# Interface changes in a minibinder against a Mycobacteriales nitroreductase

The target is a nitroreductase from Mycobacteriales.

Target sequence: MSIWQWYQRKVNERTVKRIRNKSGTMWGMDMVILRTKGRKSGRQRETPLSWFAHDNGWLVVASVGGKGNPDWYANLAAHPDSVTVERHGGQPVPVTPVVLTGPEREAAWDAVVSAQPRYAKYQKKATREYPLVKLVSA

Starting minibinder: DEEMRKTMAFVRRLKNYLEPRAAKKDKKGMRRVRSLFDKIKPINNIKNPSKADKAEMKKLLRQFMGAALDIQFKYELPDQ

All structures and binding outcomes described here are computed predictions, not measurements.

## The binder surface facing target residues 3 to 26

The mutant R62I/F73R alters helix 3 of the starting binder. Arg62 has no steady target contact, whereas Phe73 lies against target Val11, Arg14, Thr15 and Met26. Predicted binding is weaker than for the start, which remains the running best. The mutant cannot be placed reliably. An arginine at 73 may be repelled by target Arg14, although the effects of the two changes cannot be separated.

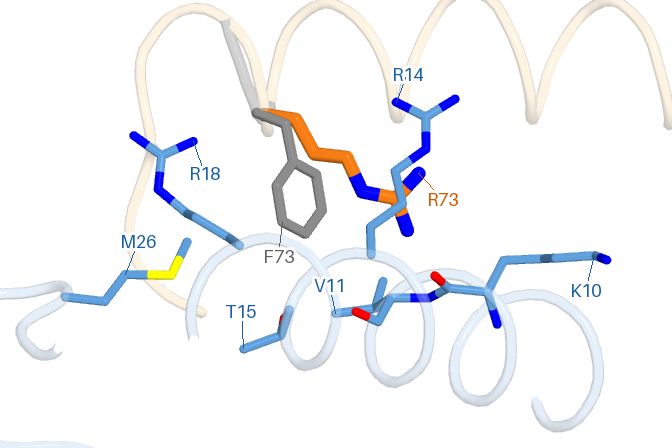
F73R overlaid on the earlier pose, with the old side chain gray, the new one orange, and target residues, including Val11, Arg14, Thr15 and Met26, blue. The close-ups each come from a single predicted structure, whose polar contacts are dashed; the description keeps to bonds found in a majority of the models.

E76Q changes a glutamate in the binder's C-terminal loop that rests against target Arg18 and forms a salt bridge with it. The change is predicted to be deleterious, and the bound arrangement becomes uncertain. Glutamine is nearly the same size but uncharged, so the negative charge probably matters beside this basic part of the target.

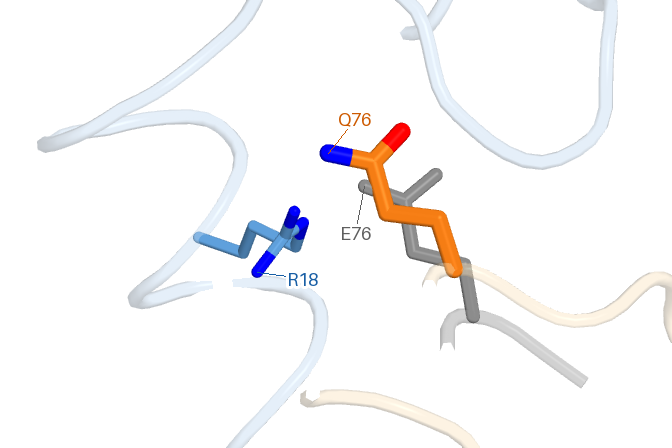
E76Q beside target Arg18.

In L61V/L69Q, two helix 3 leucines are replaced. Leu61 touches target Ile3, while Leu69 sits among target Tyr7, Lys10, Val11 and Arg14 and makes a backbone hydrogen bond to Arg14. Predicted affinity falls sharply, and no dependable pose emerges. A polar amide plausibly suits the largely nonpolar surroundings of position 69 poorly, though the shorter Val61 could contribute.

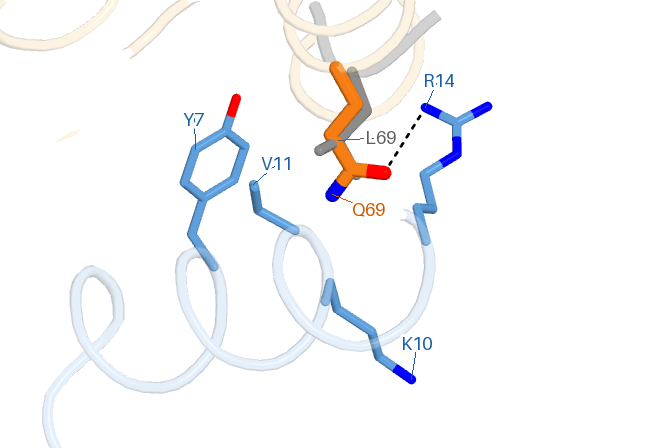
L69Q among target Tyr7, Lys10, Val11 and Arg14.

M65R/L69R replaces the same Leu69 together with Met65, which lies one turn earlier against target Ile3, Trp6 and Tyr7. This mutant is predicted to bind far more weakly than the start. Its contacts are unresolved, but burying charges is costly, and target Lys10 and Arg14 would be expected to repel the new arginines.

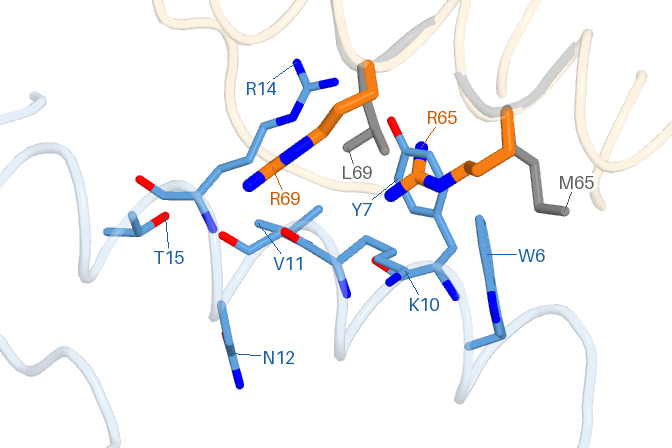
M65R/L69R overlaid on the earlier pose, near target Trp6, Tyr7, Lys10, Val11 and Arg14.

R13L/D70Q involves binder Arg13 in helix 1, which leans on target Trp4, and Asp70 in helix 3, which forms a salt bridge with target Arg14. The pair is predicted to destabilize the complex and leaves the binder's placement in doubt. Loss of the salt bridge is a reasonable explanation, but so is a poorer fit against Trp4.

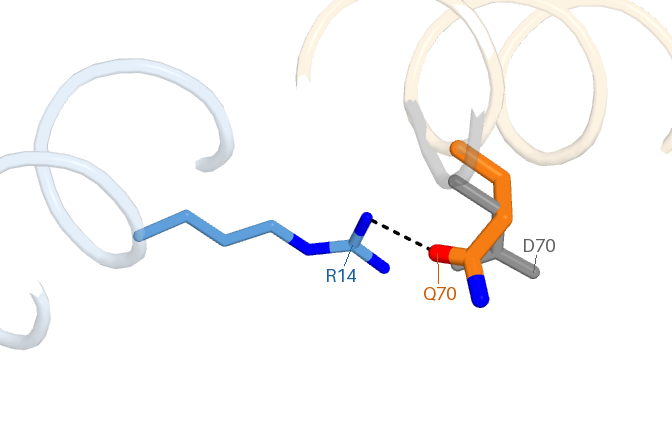
D70Q beside target Arg14.

F73N changes only the helix 3 phenylalanine that covers target Val11, Arg14, Thr15 and Met26. Predicted affinity falls, and the start is still the running best. No trustworthy structure results, but a small polar side chain probably cannot replace the ring's broad nonpolar surface.

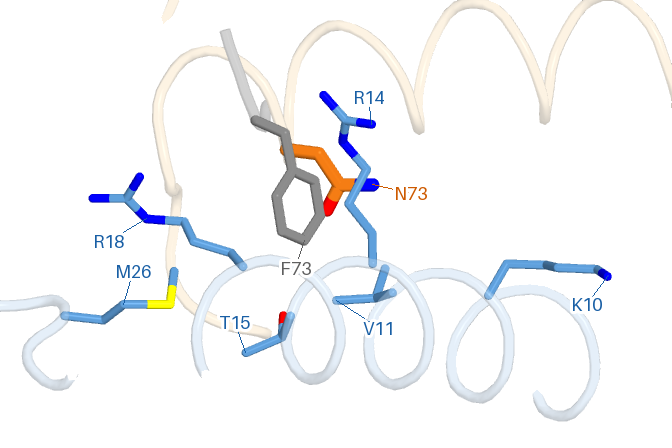
F73N near target Val11, Arg14, Thr15 and Met26.

## Helix 3 opposite target Trp6

G66L replaces a helix 3 glycine that only grazes target Arg14. The mutant is predicted to bind much more tightly and becomes the running best, so Leu66 is carried forward. The leucine settles against target Trp6 and Lys10. Binder Arg62 now also reaches target Trp6, Phe73 reaches Arg18, and Pro78 reaches Trp27. In exchange, binder Phe10 leaves target Ile3, and Leu14 and Leu69 leave Tyr7. Leucine probably fills a space that glycine leaves empty, and its greater preference for helices may also help.

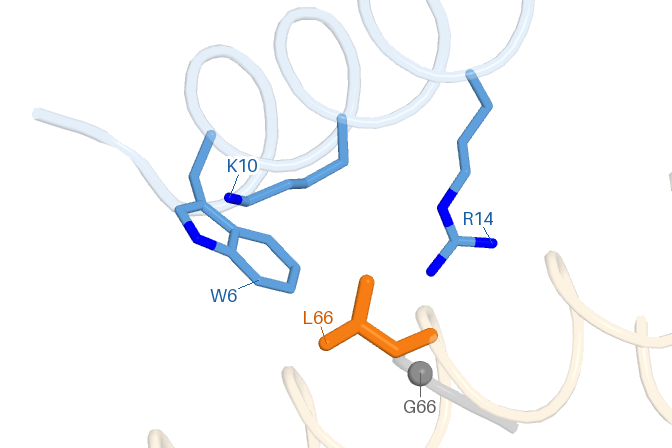
G66L with target Trp6, Lys10 and Arg14.

R62F exchanges the helix 3 arginine that now rests on target Trp6. The change is predicted to be strongly deleterious. Phe62 still contacts Trp6, binder Thr7 meets target Ile3, and binder Leu69 and Gln72 regain their packing and hydrogen bond, respectively, with target Tyr7. Binder Phe73 loses target Arg18. These contacts do not readily explain so large an effect.

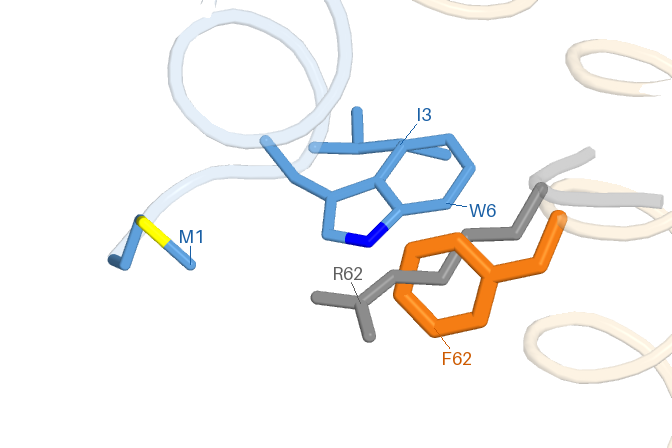
R62F with target Met1, Ile3 and Trp6.

## The C-terminal loop and target Arg18, Lys22 and Trp27

R62W/E76T combines a change at binder Arg62, on target Trp6, with one at loop residue Glu76, which forms salt bridges with target Arg18 and Lys22 in the running best. Predicted binding is much weaker, with no well-defined pose. The loss of the acid, as in E76Q, and an aromatic ring at 62, as in R62F, may both contribute.

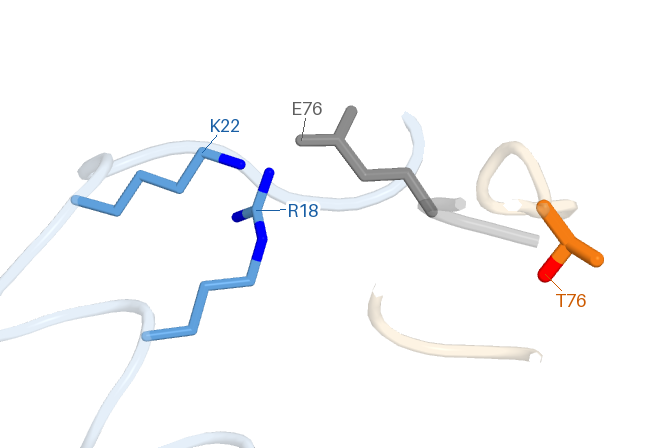
E76T overlaid on the earlier pose, beside target Arg18 and Lys22.

E76D/D79P changes the same salt-bridging Glu76 along with loop residue Asp79, which only brushes target Trp27. Predicted affinity rises, and both changes join Leu66 in the running best. Asp76 gives up the salt bridges, lying instead against target Trp27 and hydrogen bonding to its backbone. Pro79 contacts target Val11 and Trp27, and binder Phe73 gains a backbone hydrogen bond to target Arg18. The shorter acid may fit well beside Trp27 while proline stiffens the loop and adds nonpolar surface, but neither can be credited alone.

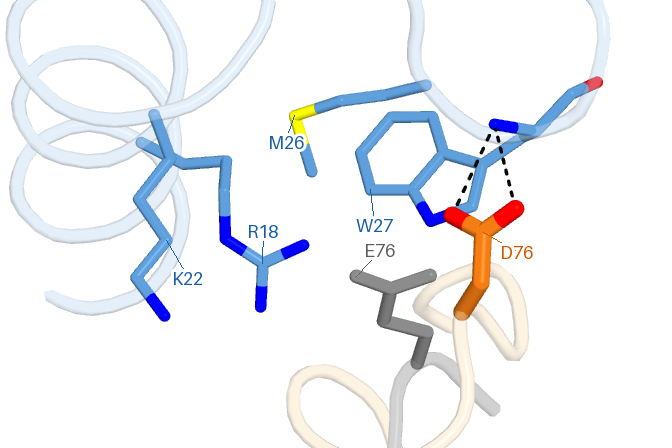
E76D with target Arg18, Lys22, Met26 and Trp27.

In R62G/D76L, the binder residues replaced are Arg62, on target Trp6, and Asp76, which touches target Trp27 and bonds to its backbone. The combination is predicted to destabilize the complex greatly, and its geometry cannot be assigned with confidence. Glycine offers Trp6 no side chain and may loosen helix 3, while a leucine side chain cannot accept a hydrogen bond. Either could account for the result.

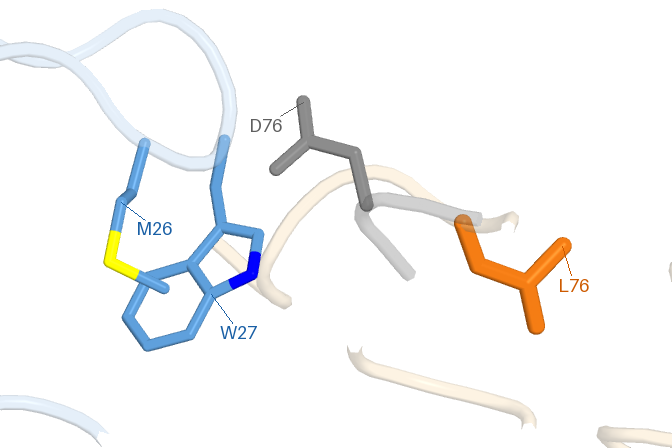
D76L overlaid on the earlier pose, beside target Met26 and Trp27.

Q80W alters the binder's terminal residue, which makes only glancing contact with target Tyr7. This mutant is predicted to bind more weakly. Trp80 finds no steady partner, and binder Asp76 trades its packing on target Trp27 and its bond to that backbone for a different hydrogen bond to the same residue. The bulky ring may unsettle the loop while adding nothing to the interface.

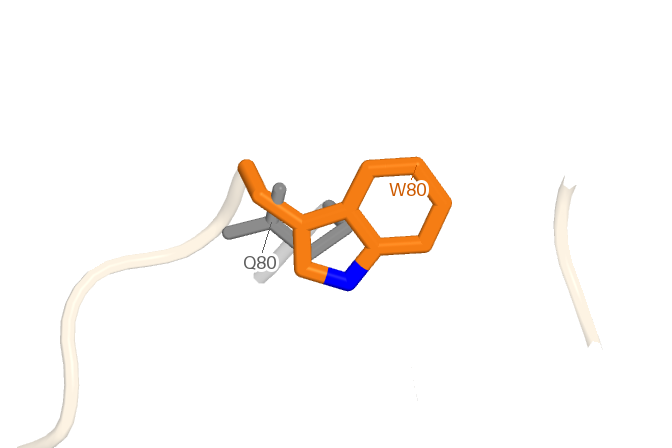
Q80W, with no target residue near enough to be drawn.

L77R/P79M changes loop residues Leu77, at the very edge of target Trp27, and Pro79, which sits on target Val11 and Trp27. Predicted affinity falls steeply. Arg77 remains peripheral, Met79 merely skims target Tyr7, and binder Asp76 no longer lies against Trp27. The pattern suggests that proline helps hold the loop on the target, although the added positive charge at 77 may also be unfavorable.

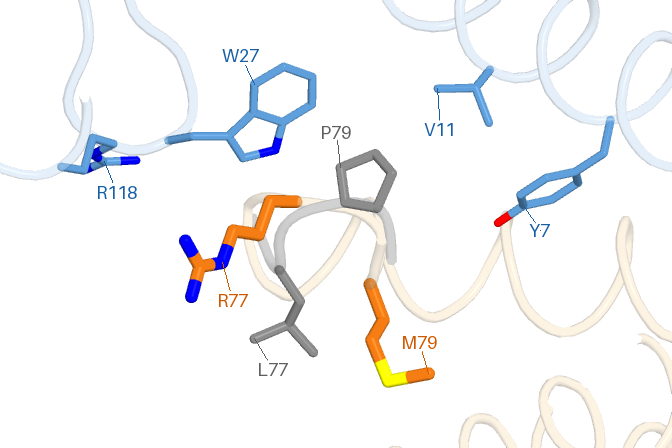
L77R/P79M with target Tyr7, Val11, Trp27 and Arg118.

## Helix 3 along the target's N-terminal helix

L66E/K74W replaces binder Leu66, which contacts target Trp6 and Lys10, and Lys74, which has no persistent target contact. Together the changes are predicted to be highly deleterious. Glu66 still touches Trp6 and forms a salt bridge with target Arg14, Trp74 stays out of contact, and binder Phe73 shifts from target Arg18 to Trp27. The salt bridge may not repay the cost of putting a charge where leucine packs, but an effect of Trp74 cannot be excluded.

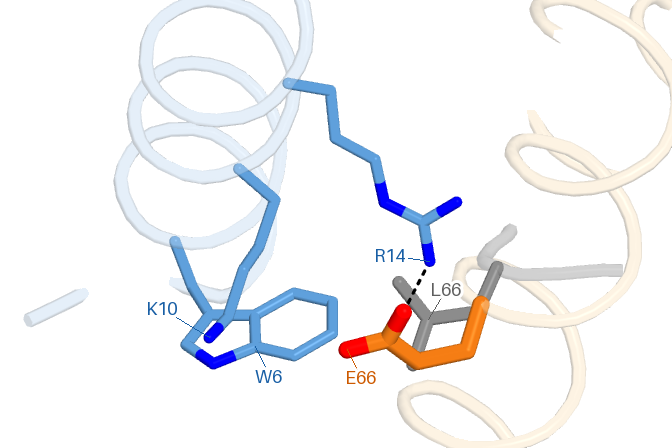
L66E with target Trp6, Lys10 and Arg14.

M65V/P78S alters binder Met65, lying on target Ile3, Trp6 and Tyr7, and loop residue Pro78, lying on target Trp27. The pair is predicted to be beneficial and is carried into the running best. Both new residues keep their predecessors' partners. Binder Phe10 regains target Ile3, Leu14 regains Tyr7, and Gln72 again hydrogen bonds to Tyr7. Meanwhile, binder Leu66, Leu69 and Phe73 lose target Lys10, Val11 and Met26, respectively. The compact valine may let helix 1 approach more closely, though its contribution is not isolated from that of Ser78.

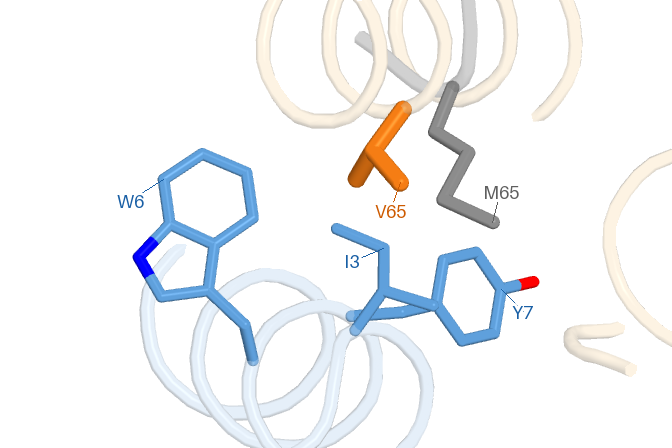
M65V with target Ile3, Trp6 and Tyr7.

L61S changes the helix 3 leucine that touches target Ile3. The change is predicted to be neutral, and the running best keeps Leu61. Serine still contacts Ile3, so a large nonpolar side chain appears unnecessary here. This points to L69Q as the likelier cause of the L61V/L69Q result, although the backgrounds differ.

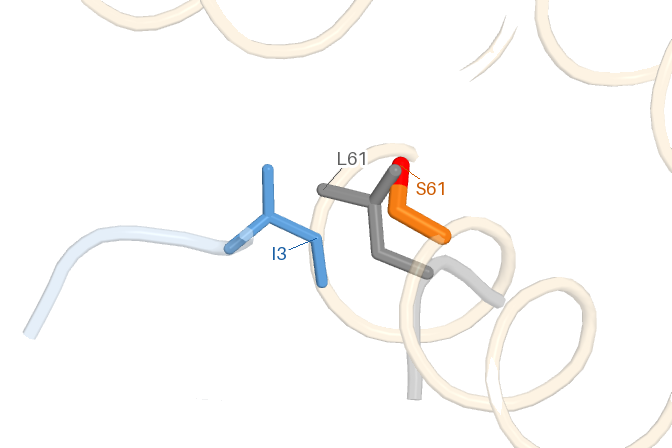
L61S beside target Ile3.

Q72N/F73S changes neighboring helix 3 residues. Gln72 lies against target Tyr7 and hydrogen bonds to it, while Phe73 spans target Arg14, Thr15, Arg18 and Trp27, with a backbone hydrogen bond to Arg18. Predicted binding is weaker, and neither change is kept. Asn72 has no steady contact, and Ser73 scarcely reaches Arg14 and Arg18. Binder Leu69 recovers target Val11, and Asp76 forms a salt bridge with Arg18, but these gains apparently do not make up for the shorter side chains.

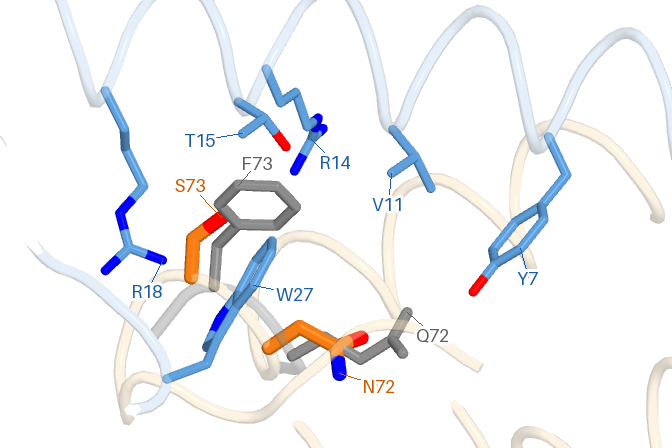
Q72N/F73S with target Tyr7, Val11, Arg14, Thr15, Arg18 and Trp27.

## The interface as a whole

The best design overall carries M65V/G66L/E76D/P78S/D79P and is predicted to bind far more tightly than the start, with a confidently modelled interface.

Final sequence: DEEMRKTMAFVRRLKNYLEPRAAKKDKKGMRRVRSLFDKIKPINNIKNPSKADKAEMKKLLRQFVLAALDIQFKYDLSPQ

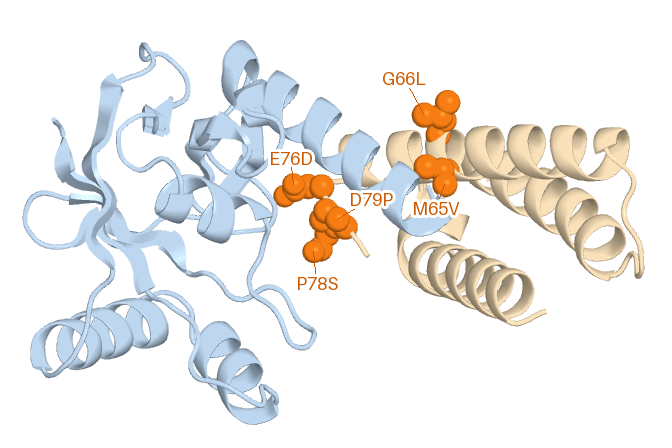
The whole final complex, with the target pale blue, the binder pale orange, and side chains that differ from the start as orange spheres.

The predictions favor a binder that lays a nonpolar stripe along the target's N-terminal helix. A compact valine at 65 meets target Ile3, Trp6 and Tyr7, a leucine at 66 covers Trp6, and a leucine at 69 fits among Tyr7, Lys10 and Arg14. A phenylalanine at 73 extends this surface to target Arg18 and Trp27. Binder Thr7, Phe10 and Leu14 add contacts from helix 1, although these positions are not varied. Leucine in place of glycine at 66 gives the clearest predicted gain, while position 61 tolerates serine.

Around this stripe, the favored design keeps Arg62 on target Trp6, Asp70 paired with target Arg14, and Gln72 bonded to target Tyr7, with the evidence for 70 and 72 coming only from double mutants. In the loop, the predictions favor an acid at 76, best as aspartate together with proline at 79, so that both lie against target Trp27.

They disfavor mutants that put charged or polar side chains at 65, 66, 69 or 73, replace Arg62, remove the acid at 76, or add tryptophan at 80. New contacts alone are a poor guide, since several mutants gain packing or a salt bridge and are still predicted to bind more weakly.